# Tuning a minibinder against a DmmA family protein

The starting design was a helical, 94-residue minibinder aimed at a dimethylamine monooxygenase subunit DmmA family protein from Bacillus tianshenii.

Target sequence: MMEMERYTLNYAPNKRHYFFCVDEAGLSEIAEVMMHVQSDQASYELFQVVGVEDITVWRTEIEERLYNQKMGTYLYVAASWDKLNVIKRIAIDIGFTEEEAQYHGIGEQEKAVFCGRCHGVTRVKSDLINIECLECGISITISNHFSRKKGAYLGYTDFQ

Starting binder: GLRALFEELKENPEDEEVKRRILEALRDPDNAALVFRFARSLANAVGPEPELEELAARLKRMARHYTGTEEQAREVIAVFQEFLRVYREVEAAQ

Folding the sequences together gives this model.
């Protein structure tokens, strides 16, 4: 079976400051980028979300640290999907754009997928791009487009 | 702190004493970023409003080039006051 394409973090050079936010799983994922940052003698800091599941504690600290970042800070987040989603929302809410951050989710992500054929919603925990619709049984391809109205990623059928 | 002054100005955008305190704080070049981040949070809370988005984008650009001169500080607070005036109208309409 072919390997699924893997998303990787890319070094964005020449930033004023680099903020790395990781959990235990994410630490190895930023190593290559951090090596480049260190080689360029750039300013950086690392915030580790320890394996504690107390979202209240680490969420408040991340909010405060990100809010106080100087203009020109570049953000790298690598974490399990549940933590990544919380951190990403915080960063977006305070003004980090796609040009100012990279986000890397680790592990299988739970997704709601809208079937373009039968309009049912299938919930899966997978990093694959093809799944079987639980309502009608047809193979659907998960797009990168999340519909807020449907509360789900849009799924295409092979017939489209 | 400085965020408390932003909250006070949000409640009364015409408060000259609060404005003066913010102007003094804007001598620190890094504090223009905090003005932008405060405005960005408010704009997100009310949803996409074109005038607020434009004013927040102006504050972001100004913060990126901010060196702390008196001229820059006056421009930042003028745009921030206009942002807050528009914000209050949008919030009141909801």
């Amino acid at each position: 079976m072919m390997e699924m394409e893997r998303y990787t973090l890319n070094y964005a050079p020449n930033k004023r400051h680099y903020f790395f936010c990781v959990d235990e799983a994410g630490l190895s994922e930023i190593a290559e980028v951090m090596m480049h940052v260190q080689s360029d003698q750039a300013s950086y800091e690392l915030f580790q979300v320890v394996g504690v599941e107390d979202i209240t504690v680490w969420r408040t600290e991340i909010e405060e640290r990100l809010y106080n970042q100087k203009m020109g800070t570049y953000l790298y987040v690598a974490a399990s999907w549940d933590k990544l989603n919380v951190i990403k929302r915080i960063a977006i809410d305070i003004g980090f754009t796609e040009e100012e951050a990279q986000y890397h989710g680790i592990g299988e992500q739970e997704k709601a997928v809208f079937c373009g054929r039968c309009h049912g919603v299938t919930r899966v925990k997978s990093d694959l791009i093809n799944i079987e619709c639980l309502e009608c049984g047809i193979s659907i391809t998960i797009s990168n487009h999340f519909s807020r109205k449907k509360g789900a990623y849009l799924g295409y059928t092979d017939f489209q | 702190g400085l965020r408390a002054l932003f909250e006070e100005l949000k409640e009364n955008p015409e408060d000259e004493e609060v404005k003066r305190r913010i102007l003094e704080a804007l001598r620190d070049p890094d504090n223009a970023a905090l003005v932008f981040r405060f405005a960005r949070s408010l704009a997100n809370a009310v949803g996409p409003e074109p005038e607020l988005e434009e004013l927040a984008a102006r504050l972001k650009r100004m913060a990126r080039h901010y060196t702390g001169t008196e001229e820059q500080a006056r421009e930042v607070i003028a745009v921030f006051q206009e942002f807050l005036r528009v914000y209050r109208e949008v919030e009141a309409a909801q």

Binder helix 3 made most of the contacts. Its A33, L34, F36, R37 and R40 covered a patch formed by target Y67, M71 and I94 to F96, flanked by D30 pairing with target R16 and K70, and N44 hydrogen-bonding to the target backbone. From helix 1, binder R3 rested on target Y67, while K60 and A63 in helix 4 met target M71.

All structures here were computed, and changes in binding reflect a model's assessment rather than measurement. Each mutant was built on and compared with the baseline, the best design up to that point. Changes always refer to binder residues.

## 1. D30E+R40F

For this binder, D30E+R40F was predicted to hinder binding. D30 had formed salt bridges with target R16 and K70, and R40 had lain against target I94 and G95. Glutamate keeps the charge but reaches farther, while phenylalanine replaces a flexible cation with a rigid ring. The mutant could not be placed reliably, and neither change can be blamed individually.

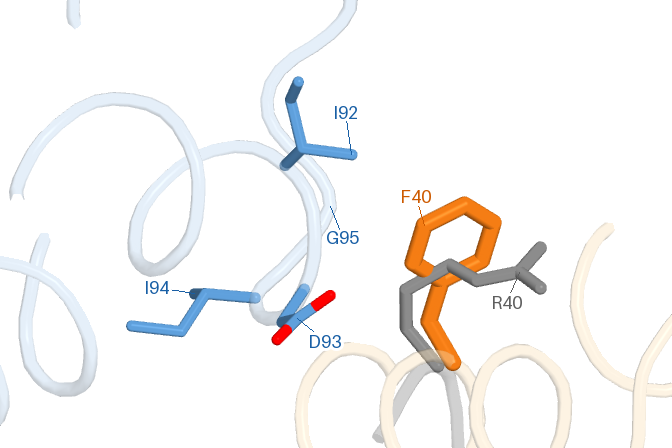
R40F near target I92 to G95, with the old side chain gray, the new one orange and target residues blue. Each close-up shows one of several predicted models, with close polar atoms joined by dashes; some don't hold up in repeat predictions, and the text doesn't count them.

## 2. K60R+A63V

The computed effect of K60R+A63V on binding was detrimental. Both original residues had touched target M71, and K60 had also paired with target E100. Both replacements are bulkier and may have crowded the methionine, but no dependable pose emerged to show this.

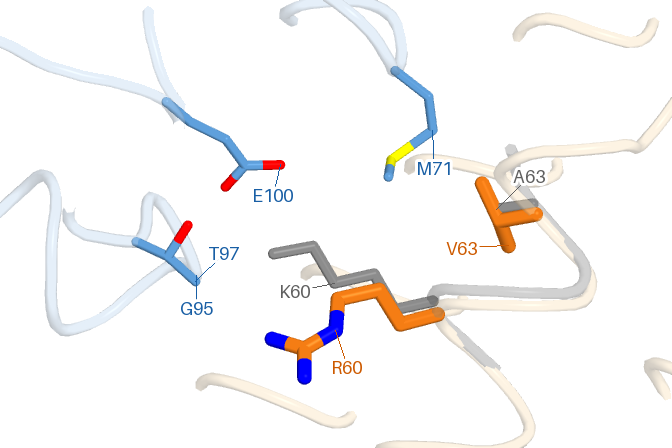
K60R+A63V overlaid on the baseline pose, near target M71, G95, T97 and E100.

## 3. R37Q

In the R37Q mutant, the modelled interaction with the target was weakened. R37 had packed against target Y67 and F96 and hydrogen-bonded to the backbone of target Q69 and I94. The shorter, neutral glutamine probably could not span these partners, and its binding mode was uncertain.

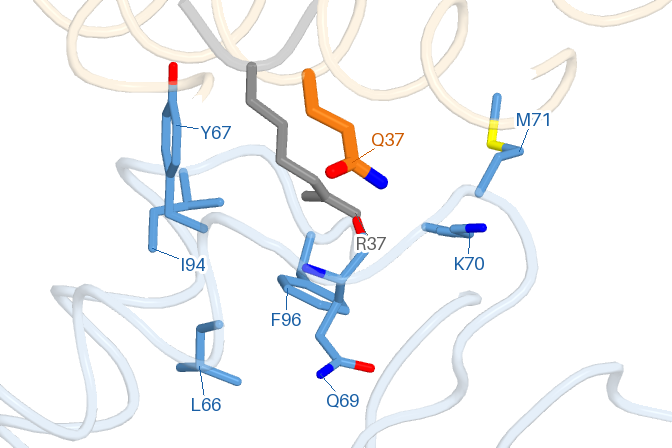
R37Q among target Y67, Q69, I94 and F96.

## 4. D30L

D30L was expected to hinder binding, and gave no trustworthy pose. Leucine is close to aspartate in size but cannot form salt bridges with target R16 and K70, which suggests that this positive patch needs an acidic partner.

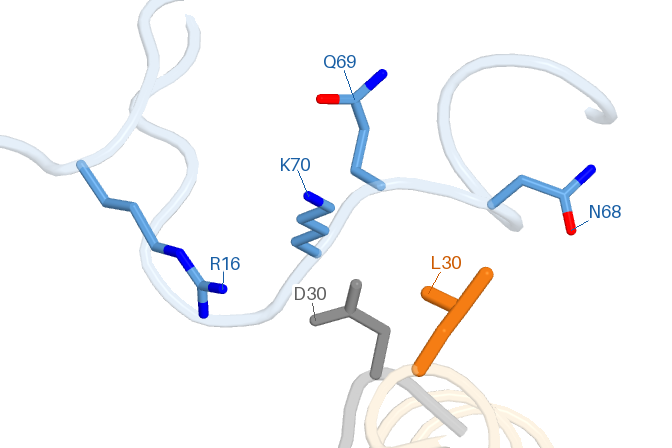
D30L beside target R16 and K70.

## 5. N44K

The predicted effect of N44K was detrimental. N44, in helix 3, had hydrogen-bonded to the backbone of target I92 and D93. Lysine may be too long for such close contact, although the model left the mutant's position unresolved.

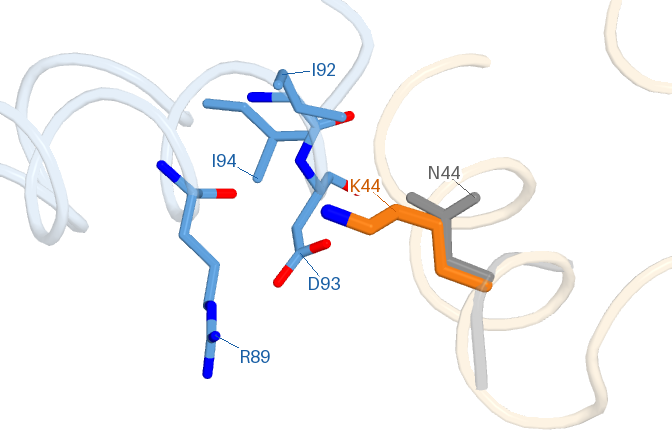
N44K overlaid on the baseline pose, near target I92 and D93.

## 6. L34E

With L34E, the computed interaction was weakened. L34 had packed against the ring of target Y67, a surface that plausibly suits a hydrocarbon better than a carboxylate. No convincing complex was obtained.

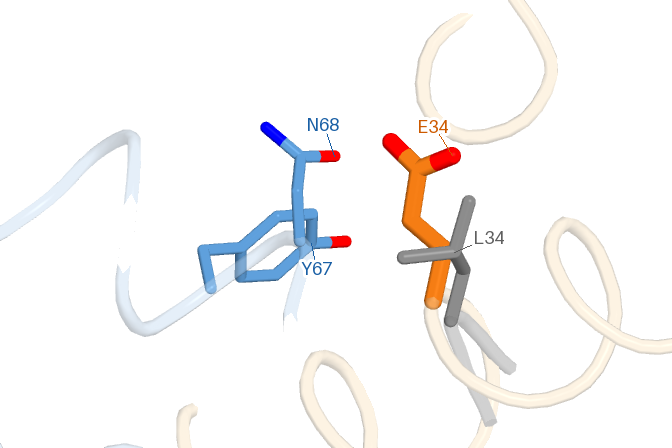
L34E overlaid on the baseline pose, beside target Y67 and N68.

## 7. F38W

For this binder, F38W was predicted to hinder binding. F38, in helix 3, had only grazed target Y67, so its contacts explain little. The larger ring may have disturbed nearby packing, but the mutant's pose was too uncertain to tell.

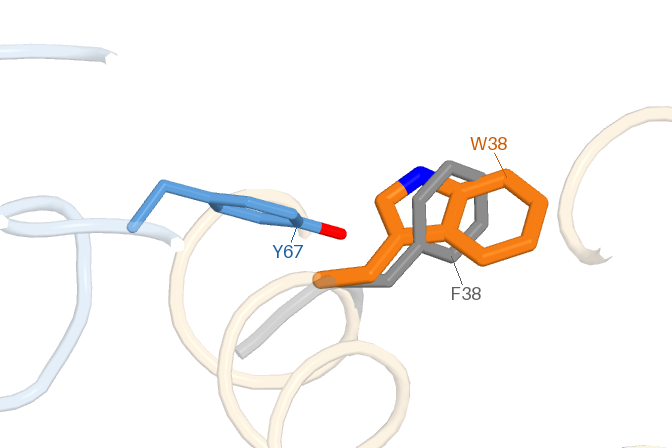
F38W overlaid on the baseline pose, near target Y67.

## 8. R3I

The modelled effect of R3I was detrimental, with no settled binding mode. Arginine had reached from helix 1 to target Y67. Isoleucine, short and branched, may lack both that reach and the charge that favors contact with an aromatic ring.

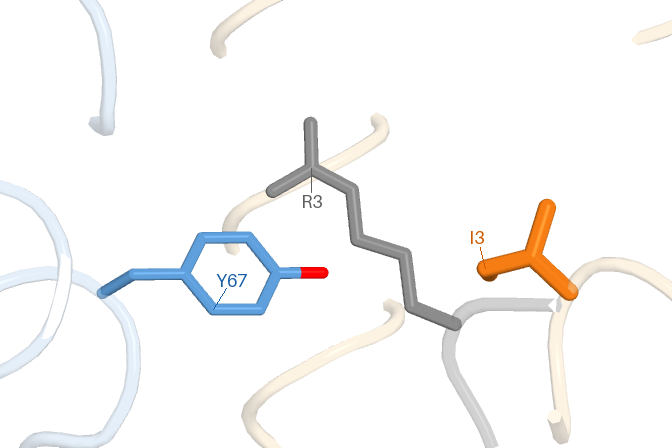
R3I overlaid on the baseline pose, near target Y67.

## 9. G1D

In the G1D mutant, the predicted interaction was strengthened. Neither residue at this N-terminal loop position kept steady contact with the target, though binder R37 gained packing against target I94. Aspartate can stabilize the start of a helix, so the benefit may have been indirect. G1D was carried into the baseline.

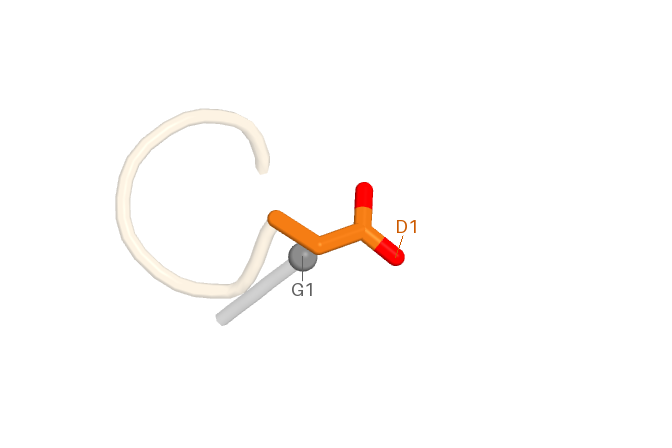
G1D, with no target residue close enough to be drawn.

## 10. R3V

R3V was predicted to hinder binding severely. In the updated baseline, R3 formed a salt bridge with target E64 as well as packing on target Y67. Valine yielded no reliable pose and, like isoleucine, probably lacked the necessary length and charge.

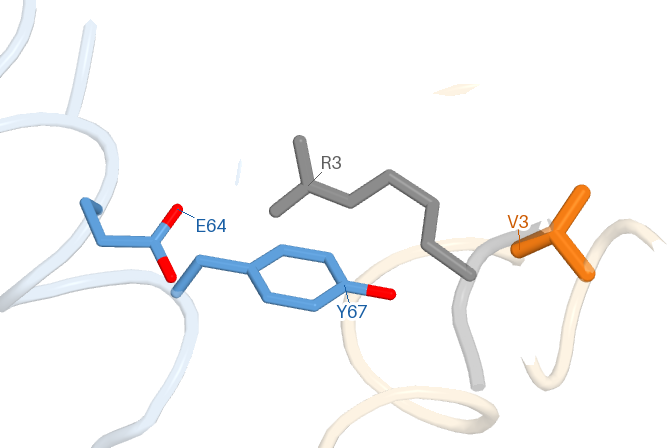
R3V overlaid on the baseline pose, near target E64 and Y67.

## 11. N44S

The computed effect of N44S was strongly favorable. Serine kept asparagine's hydrogen bond to the backbone of target D93 and added packing against that residue, although binder R37 lost its bond to target Q69. A smaller polar side chain may have let helix 3 sit more snugly. N44S joined G1D in the baseline.

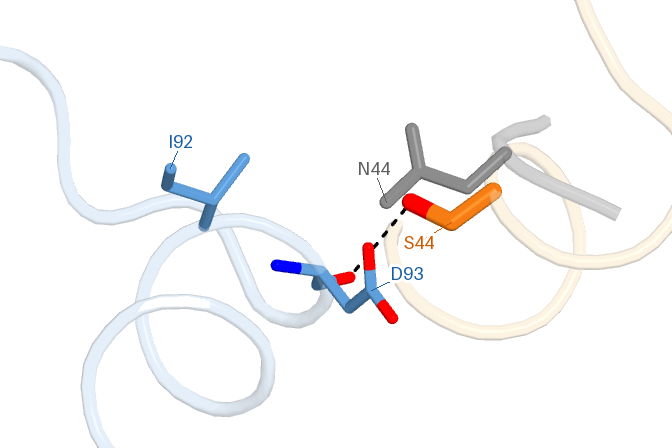
N44S beside target I92 and D93.

## 12. L34S+R64L

In the L34S+R64L mutant, the modelled interaction was weakened. L34 had packed on target Y67 and made a backbone hydrogen bond to it, whereas serine hardly reached it. In helix 4, R64L traded a salt bridge with target E100 for packing on target M71, and binder K60 lost a hydrogen bond to the backbone of target G95. Poorer coverage of the tyrosine would fit the L34E result, but neither change was tested alone.

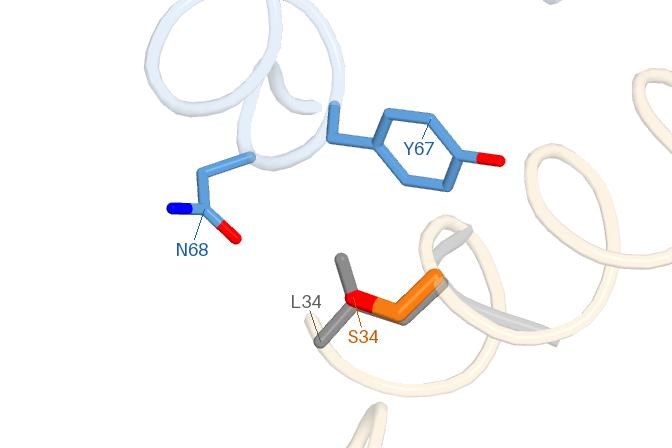
L34S beside target Y67 and N68.

## 13. R37Y+F38R

For this binder, R37Y+F38R was expected to hinder binding greatly, and the mutant could not be docked with confidence. R37 had packed against target Y67, I94 and F96 and bonded to the I94 backbone, while F38 had only brushed Y67. Arginine one position along apparently could not stand in for R37, though either change could have done the damage.

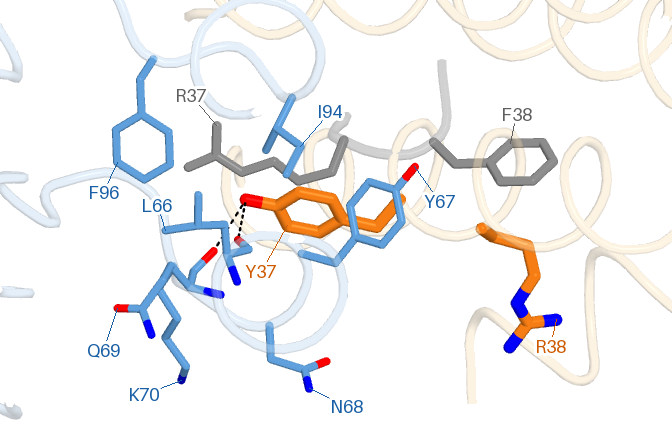
R37Y+F38R near target Y67, I94 and F96.

## 14. R3Q

The predicted effect of R3Q was strongly detrimental, and its pose remained unclear. Glutamine is polar and fairly long, but cannot reproduce the salt bridge to target E64. Together with R3I and R3V, this suggests that arginine's charge and full reach mattered beside target Y67.

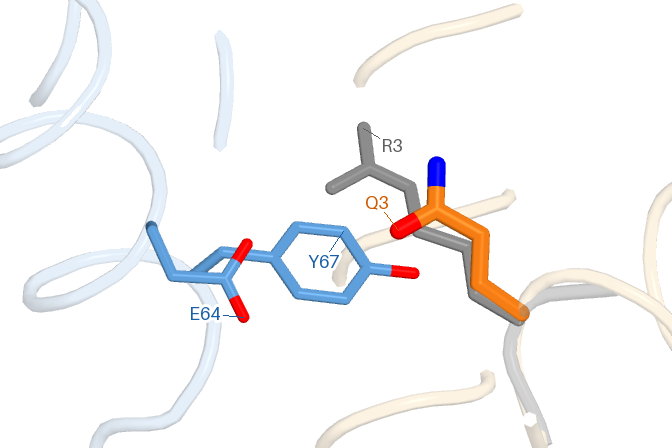
R3Q overlaid on the baseline pose, near target E64 and Y67.

## 15. S44K

With S44K, the computed interaction was greatly weakened. Lysine still packed on target D93 and formed a salt bridge with it, but gave up serine's hydrogen bond to the backbone. Binder R40 gained a bond to the backbone of target I92, while binder R37 lost its bond to target I94. As with N44K, the long side chain seems to have fitted poorly, even with a complementary charge.

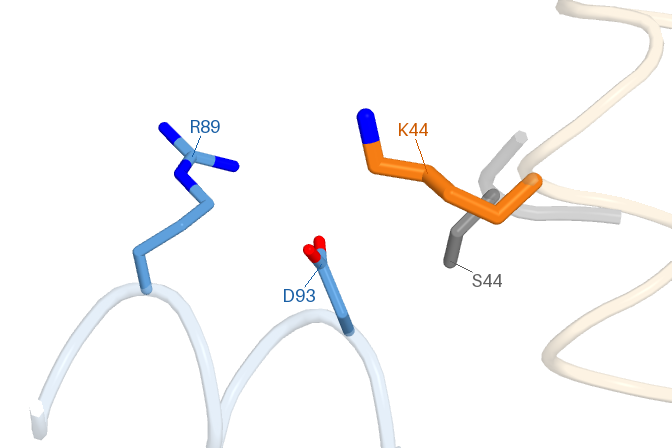
S44K near target R89 and D93.

## 16. S41Q+R64E

For this binder, S41Q+R64E was predicted to help binding. S41, in helix 3, had scarcely touched target D93 and I94, whereas glutamine hydrogen-bonded to target E63 and packed on target Y67 and I94. Binder R3 also gained a salt bridge with target E63.

The new binder E64 packed on target M71, but replaced the salt bridge to target E100 with a potentially repulsive pairing. Binder K60 again lost its bond to target G95. Glutamine's added reach is a plausible source of the gain, but no mutant separated the changes, and both were kept.

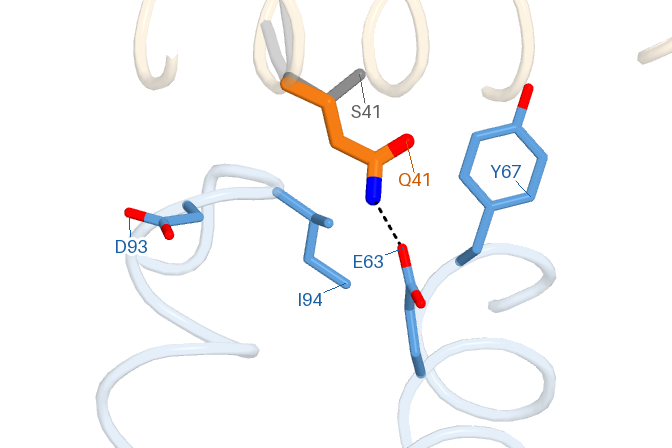
S41Q among target E63, Y67, D93 and I94.

## The resulting design

The best design carried G1D+S41Q+N44S+R64E. It had a confidently modelled interface and was predicted to bind far better than the starting design.

Final binder: DLRALFEELKENPEDEEVKRRILEALRDPDNAALVFRFARQLASAVGPEPELEELAARLKRMAEHYTGTEEQAREVIAVFQEFLRVYREVEAAQ

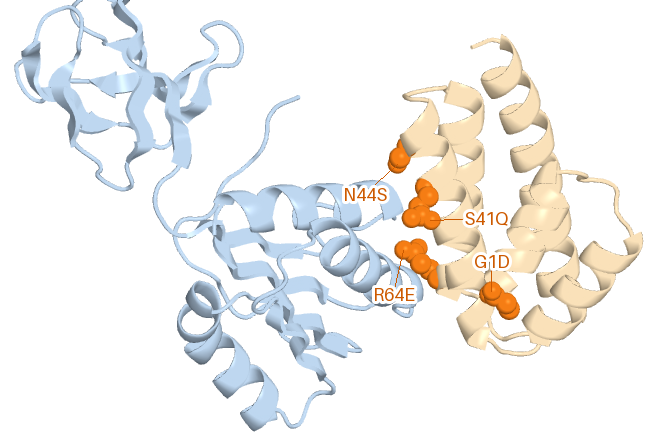
The final complex, with the target pale blue, the binder pale orange and the changed side chains as orange spheres.

## What this target wants

The predictions favor a helix laid across target Y67, M71 and I94 to F96. On the binder, they favor R37 for combined packing and backbone hydrogen bonding, and hydrophobic L34 and F38 beside target Y67. Binder A33, F36, R40, K60 and A63 completed the packing, though none was varied alone.

Around this core, the predictions favor arginine at binder position 3 near target E63 and E64, aspartate at 30 facing target R16 and K70, and a small, polar serine at 44 against target D93. Aspartate at 1 was favored without steady contact, and glutamine at 41 and glutamate at 64 only as a pair.

The modelling argues against neutral replacements for binder R3, D30 or R37, glutamate at 34, tryptophan at 38 and lysine at 44, where even a new salt bridge came with much weaker predicted binding.